The starting design is a nanobody that rests its three binding loops, CDR1 to CDR3, on a mostly helical patch of a DNA-binding protein from Enterobacterales. Every structure and binding outcome here is predicted from a modelled interface, not measured.

Target: MAQGSTRSKVELFRKVFITHARQAGGSFVTVADRARIARHFLDYLKDNGIKLRQMDSLKVKYIEHYIAERKANNISHRTLQNEMSMLRAILAQAGKHKLADPDNARLSNRALGIADTSR

Starting binder: QVQLVESVGGLVQPGDSLRLSCAASGPSVDINSMAWFRQVPGKEREFVSHINVFGVANYADSVEGRFTISRDSAKRTVYLQMNTLAPEDTAAYYCAAGTRSTRVYWRPGVWDSWGQGTLVTVSS

Modelled complex:
């Protein structure tokens, strides 16, 4: 029962996180894009063995390393800025306002190294 | 490219323990994950253990419970604690590093950088 219970809570968290992505407002296209980005981020965590069961378990370092890997895969700063804007909307919808703050000390575009001023 | 340097291996008796280390040097690089492989002459490189940027570890079935992979706080050095060594653990051990995550960490081809290898001999 414990393993089934743990797997069930991880699946519930996934559904809750995607629900926040859908409920954070905007056009149908924006909502669809945000849900896609939410799934991509959750898949990244799953592929790295991170099993989230509640919003309070979401750590700054998960987002930091997600963005660092996408940078290493040559995703443009403009694209990453847009993705962070959508992740911040999810976090805000989930009540995680400090993490959602665009001026967060560790998750700002500048701190993540995606503030493109070279072009 | 990071440069990977393994510690000196050794000659040990069955049942002994040995700890290997592998240090990354060179320009600043985002090392995501590190791994250990081993190779017996005439065979392909075999996956031993992997640890990712979050500290999540995976092991080959043949070493699980006996070997422990770990990583220092700077995440530039990986260790392999090898306990209860047996003659079948005799091999050249290689450190590997990659800049991104992979689901197929057991495949040698997904790793960007390799050490030169260090010999571990467990006498029979």
């Amino acid at each position: 029962m414990a393993q089934g219970s743990t797997r069930s809570k991880v699946e519930l968290f996934r559904k809750v996180f995607i629900t926040h992505a859908r409920q954070a407002g905007g056009s149908f296209v924006t909502v669809a894009d945000r849900a896609r980005i939410a799934r991509h981020f959750l898949d990244y965590l799953k592929d790295n063995g991170i099993k989230l069961r509640q919003m309070d378990s979401l750590k700054v370092k998960y987002i930091e390393h997600y963005i660092a890997e996408r940078k290493a895969n040559n995703i443009s700063h403009r694209t990453l800025q847009n993705e962070m804007s959508m992740l911040r909307a999810i976090l805000a919808q989930a009540g995680k306002h400090k993490l959602a703050d665009p001026d967060n000390a560790r998750l700002s575009n500048r701190a993540l190294g995606i503030a493109d001023t070279s072009r | 490219q990071v440069q990977l340097v393994e510690s000196v291996g050794g000659l040990v008796q069955p049942g002994d323990s040995l700890r290997l280390s592998c240090a990354a040097s060179g320009p600043s690089v985002d090392i995501n994950s590190m791994a250990w492989f081993r190779q017996v002459p005439g065979k392909e490189r075999e996956f031993v253990s992997h640890i990712n940027v979050f500290g999540v570890a995976n092991y080959a079935d043949s070493v699980e419970g006996r070997f422990t992979i770990s990583r220092d706080s700077a995440k530039r050095t990986v260790y392999l604690q090898m306990n209860t060594l047996a003659p079948e653990d005799t091999a050249a051990y290689y450190c590997a590093a990659g800049t991104r995550s992979t689901r197929v960490y057991w495949r040698p081809g997904v790793w960007d950088s390799w050490g030169q290898g260090t010999l571990v001999t467990v006498s029979s």

Numbering is sequential along each chain, not by an antibody scheme. In CDR2, binder Phe54 lies among target Tyr44, Asn48, Ile50, Tyr62 and His65. Binder Val53 and Val56 touch target His65 and Gly49 respectively, and binder Asn52 hydrogen-bonds to the backbone of target Asn48. From the other loops, Asn32 hydrogen-bonds to target Glu69, Arg100 to target Asn73, and Ser101 to target Asn48 and Glu69. Binder Arg103 forms a salt bridge with target Asp47. All swaps are made in the binder, each variant building on the working design, the best so far.

Is N32Q with F54L deleterious to binding? Asn32 bonds to target Glu69, and Phe54 sits in the cluster around target Tyr44 and Tyr62.

Result: Yes, it is predicted to be severely deleterious, and the starting design stays. No reliable pose emerges. Leucine may fill the cluster less well than a ring, or glutamine may overreach Glu69.

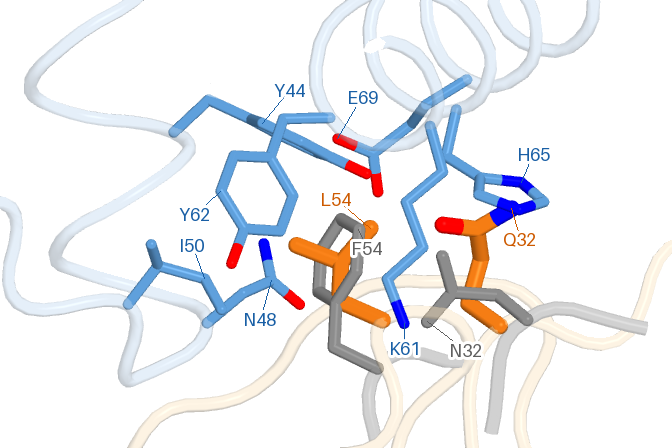
F54L and N32Q, with old side chains gray, new ones orange and target residues, including Tyr44, Tyr62 and Glu69, blue. Only one of the repeated predictions is pictured each time, with dashes for its possible hydrogen bonds; only those that persist from model to model count as bonds in the text.

What is the effect of G98K with V104Y? Neither Gly98 nor Val104, both in CDR3, touches the target consistently.

Result: Favourable. Predicted binding improves, and both swaps enter the working design. Neither new residue makes a lasting contact, but binder Asn32 gains a hydrogen bond to target Asn48, and binder Ser101 meets target Tyr44. Binder Arg103 loses its salt bridge and sits near the like-charged target Lys46. The benefit is probably indirect, perhaps through loop shape.

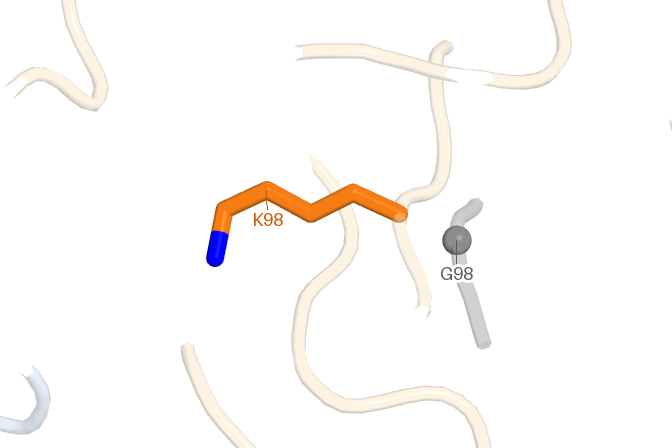
G98K, with no target residue near enough to be drawn.

Is F54A with R100A a neutral change? Phe54 fills its cluster, which now includes target Lys61, while Arg100 touches and bonds to target Asn73.

Result: No, it is computed to be highly detrimental and is dropped. The binder has no dependable placement, plausibly because two methyl groups cannot replace so much contact surface.

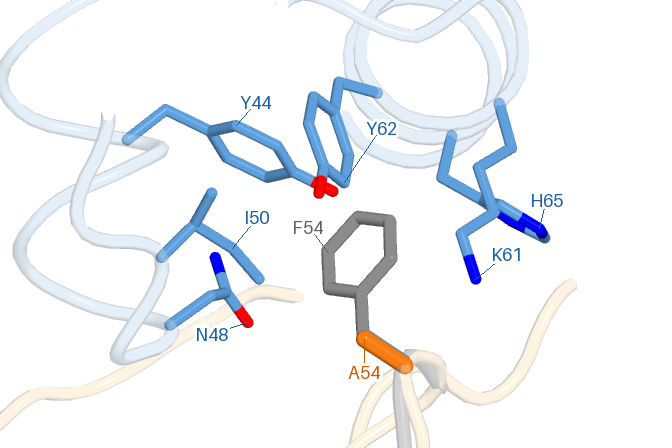
F54A overlaid on the earlier pose, among target residues including Tyr44, Ile50, Tyr62 and His65.

Does S101E make the binder stick better? Ser101 touches target Tyr44 and hydrogen-bonds to target Asn48 and Glu69.

Result: No, predicted binding is far worse, with no convincing pose, so serine stays. Glutamate probably brings unwelcome bulk and negative charge close to target Glu69 and Asp47.

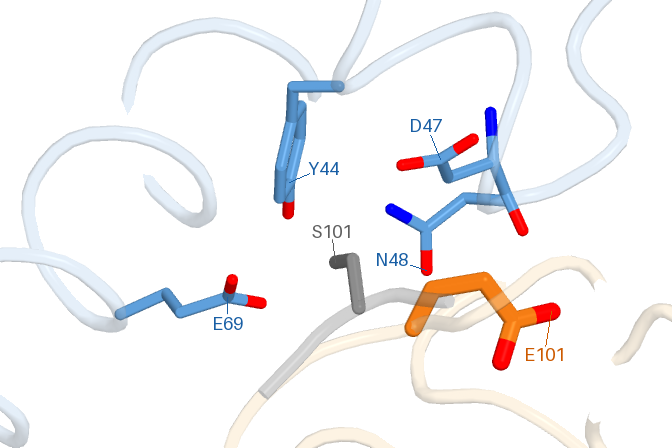
S101E overlaid on the earlier pose, beside target Tyr44, Asp47, Asn48 and Glu69.

How does D30G with N52Y alter recognition of the target? Asp30, in CDR1, grazes target Ala68, Glu69 and Ala72, and Asn52 bonds to the backbone of target Asn48.

Result: Modelled recognition worsens sharply, and neither swap is kept. The pose becomes uncertain. Tyrosine may be too large where asparagine approaches the target backbone, though glycine could also loosen CDR1.

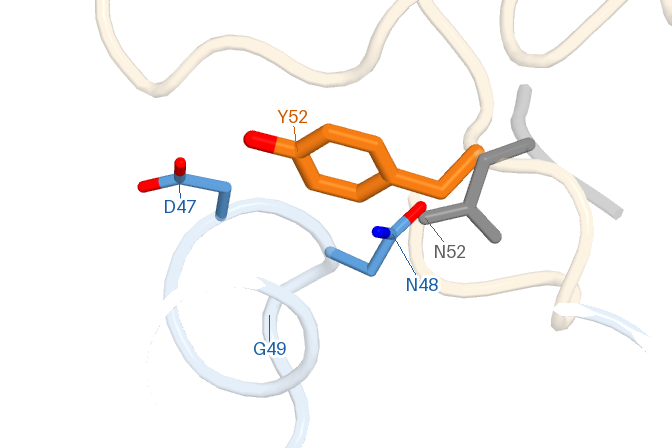
N52Y beside target Asp47, Asn48 and Gly49.

Where does V53T with R103T land relative to the working design? Val53 leans on target His65, and Arg103 lies near target Lys46.

Result: Far below it in predicted binding, so the pair is discarded. There is no trustworthy pose to explain why. Threonine resembles valine in shape, but its hydroxyl may suit the His65 contact poorly, or Arg103 may matter more than its contacts suggest.

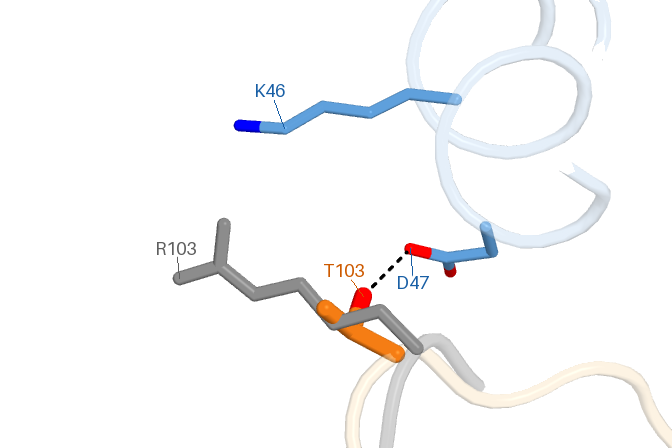
R103T beside target Lys46 and Asp47.

Does D30Q with V56I harm binding? Asp30 only skims the target helix around Ala68, and Val56 now just brushes target Asn48, Gly49 and Ile50.

Result: No, the pair is predicted to be advantageous and is carried forward. Gln30 rests against target Ala68 and Ile56 against target Gly49. Each slightly larger side chain may close a gap, though their contributions cannot be separated.

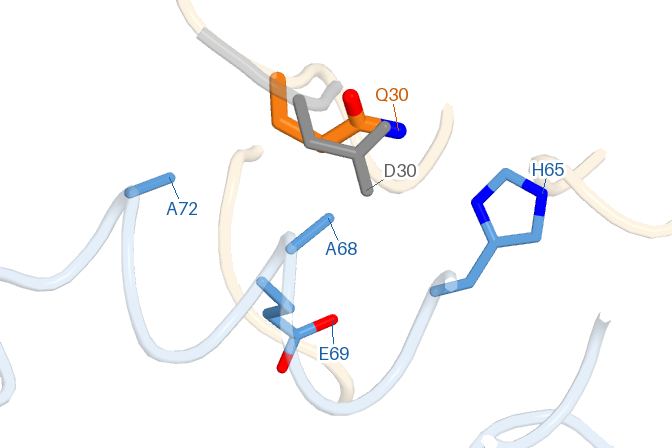
D30Q beside target His65, Ala68, Glu69 and Ala72.

How would you characterise the effect of Q30Y? Gln30 contacts target Ala68.

Result: Favourable. Computed binding improves, and Tyr30 joins the working design. It lies across target Ala68, Glu69 and Ala72. The two alanines, a helical turn apart, probably leave a shallow surface that a broad ring covers well.

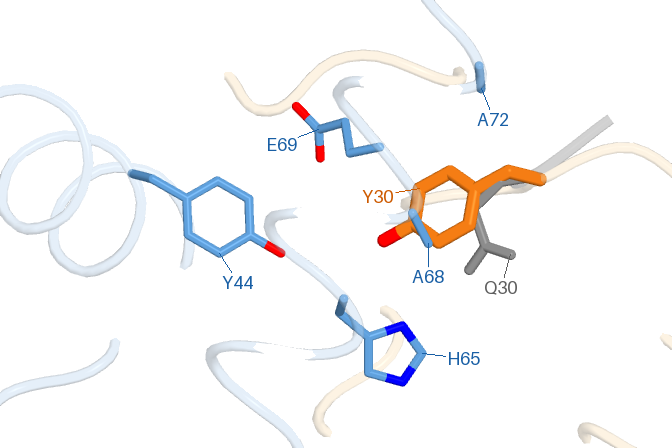
Q30Y with target residues including Ala68, Glu69 and Ala72.

Is V53H with R100H neutral for binding? Val53 touches target His65, and Arg100 bonds to target Asn73.

Result: No, it is predicted to be detrimental and is set aside. His53 keeps the His65 contact and adds a hydrogen bond to target Tyr44, while binder Tyr30 gains one to target Glu69. His100, however, loses Asn73 and merely grazes Glu69. Losing arginine's reach may outweigh the new bonds, or position 53 may prefer a nonpolar residue.

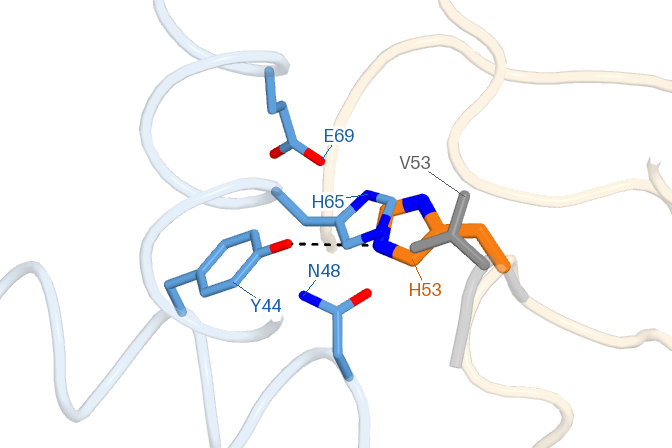
V53H beside target Tyr44, Asn48, His65 and Glu69.

Does Y30D with I56A tighten the binder's hold? Tyr30 covers target Ala68, Glu69 and Ala72, and Ile56 meets target Gly49.

Result: No, expected binding is much worse, no clear pose is found, and both swaps are dropped. An earlier working design docked with Asp30 and differed from this variant only in having Val56. That suggests alanine is too small at position 56, on top of the cost of losing the ring.

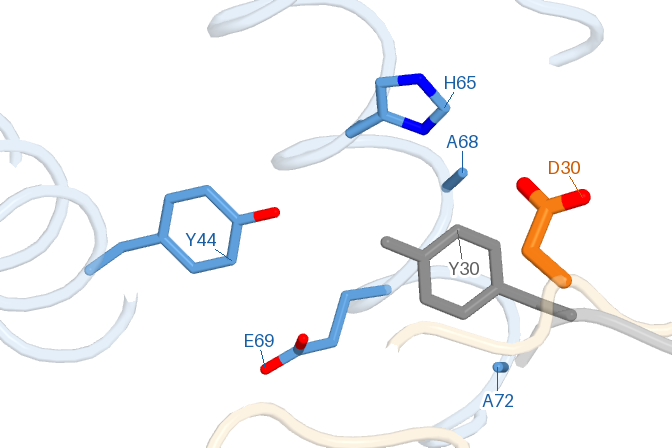
Y30D with target residues including Ala68, Glu69 and Ala72.

How does T99I with W111Y change recognition? In CDR3, Thr99 lightly touches target Glu69 and Asn73, while Trp111 has no regular target contact.

Result: Predicted recognition is about unchanged, and the working design stands. Ile99 only brushes target Glu69, Ala72 and Asn73, and Tyr111 makes no lasting contact. Both positions seem peripheral enough to tolerate these swaps.

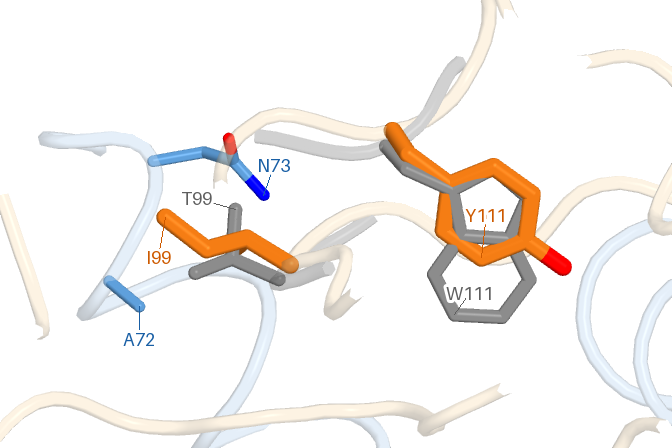
T99I and W111Y, with target Ala72 and Asn73.

Where does T99Y with S101H rank against the working design? Thr99 skims target Glu69 and Asn73, and Ser101 bonds to target Asn48 and Glu69 beside Tyr44.

Result: Below it in modelled binding, so neither is adopted. His101 touches target Tyr44 and Asp47 and still bonds to Glu69, but no longer to Asn48. Tyr99 scarcely reaches Glu69, while binder Ile56 picks up target Ile50. The missing Asn48 bond may count for more than the added contact.

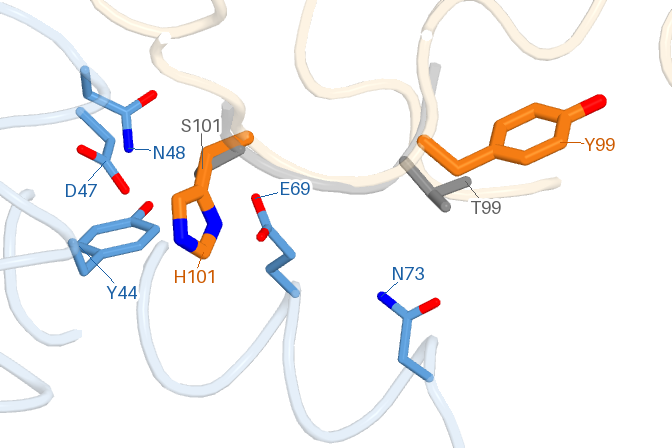
S101H and T99Y, with target Tyr44, Asp47, Asn48, Glu69 and Asn73.

Is Y30P with S101A deleterious? Tyr30 lies along the target helix from Ala68 to Ala72, and Ser101 links target Asn48 and Glu69.

Result: Yes, predicted binding falls, and the working design is retained. Pro30 reaches only target Ala72. Ala101 touches target Tyr44 and Asp47 and keeps its backbone bond to Glu69, but serine's side-chain bonds are gone. Binder Arg103 settles against target Lys46 and Asp47, while binder Ile56 leaves target Gly49. Losing either the ring or the hydroxyl could explain the decline.

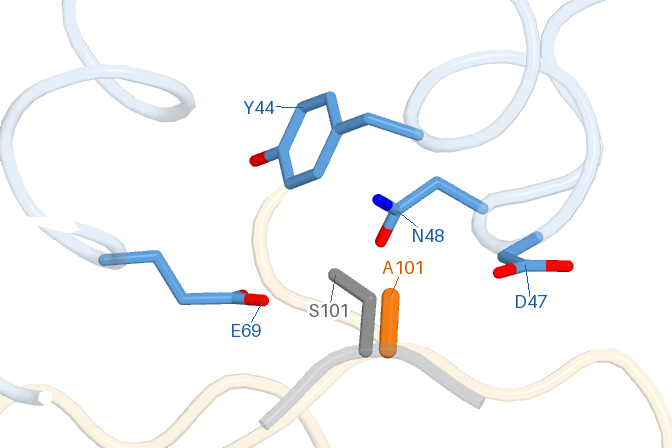
S101A beside target Tyr44, Asp47, Asn48 and Glu69.

What effect does N52S with R100A have? Asn52 bonds to the backbone of target Asn48, and Arg100 to target Asn73.

Result: Strongly unfavourable. Computed binding suffers greatly, and the pair is rejected. Both shorter residues lose their hydrogen bonds and make only glancing contact. Binder Ser101 also shifts from target Tyr44 to Asp47 and loses its side-chain bond to Glu69, suggesting that these polar contacts support one another.

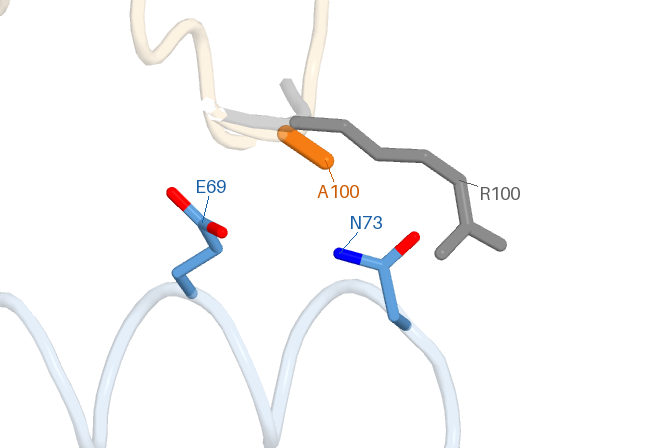
R100A beside target Glu69 and Asn73.

Is V53E with R103N a neutral change? Val53 rests on target His65, and Arg103 sits close to target Lys46.

Result: No, it is predicted to be detrimental and is not kept. Glu53 hydrogen-bonds to target Tyr44 and His65 but brings its negative charge near target Glu69. Asn103 grazes target Asp47, binder Tyr30 gains a bond to Glu69, and binder Phe54 loses target Lys61. Repulsion and the cost of partly burying a charge may outweigh the new bonds, though R103N could contribute.

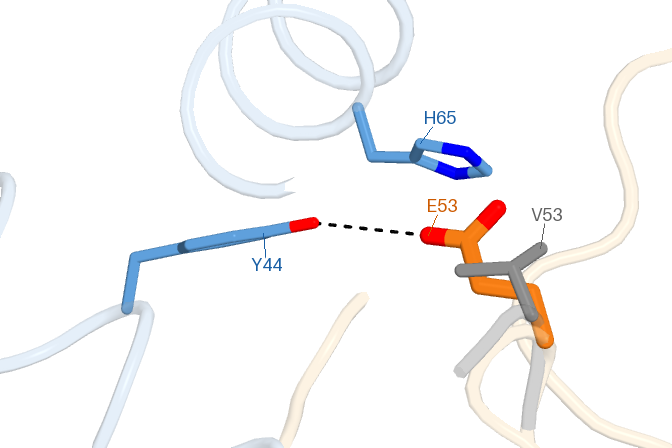
V53E beside target Tyr44 and His65.

The best design overall carries D30Y, V56I, G98K and V104Y. Its predicted binding is far better than that of the start, and its interface is modelled with confidence.

Final binder: QVQLVESVGGLVQPGDSLRLSCAASGPSVYINSMAWFRQVPGKEREFVSHINVFGIANYADSVEGRFTISRDSAKRTVYLQMNTLAPEDTAAYYCAAKTRSTRYYWRPGVWDSWGQGTLVTVSS

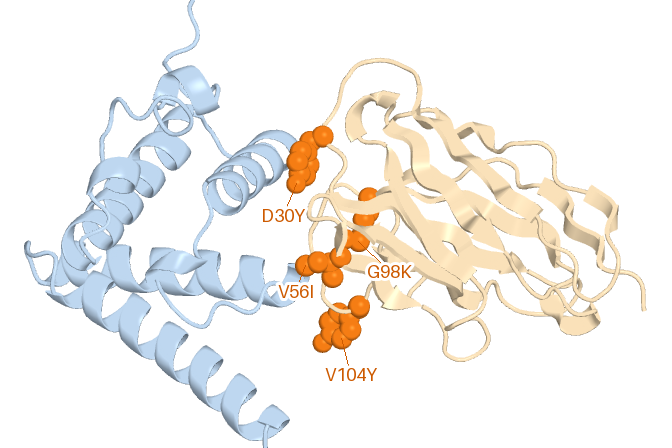
The final complex, with the target pale blue, the binder pale orange and side chains that differ from the start as orange spheres.

The predictions favour a binder with two aromatic contacts: Phe54 in the cluster around target Tyr44, Tyr62 and His65, and Tyr30 across target Ala68, Glu69 and Ala72. Beside Phe54 they favour branched nonpolar side chains, Val53 on target His65 and Ile56 on target Gly49. The polar network is carried by a small hydroxyl residue, Ser101, together with Asn32 and Asn52 around target Asn48 and Glu69, and by the long Arg100 reaching target Asn73. Binder Lys98 and Tyr104 help as a pair, apparently indirectly.

The predictions disfavour glutamate at binder position 101. Less certainly, since these swaps come in pairs, they also disfavour shrinking residues 54, 56 or 100, replacing Asn52 or Arg103, and making position 53 polar. Extra hydrogen bonds are no guarantee of better predicted binding when they come at the cost of existing contacts.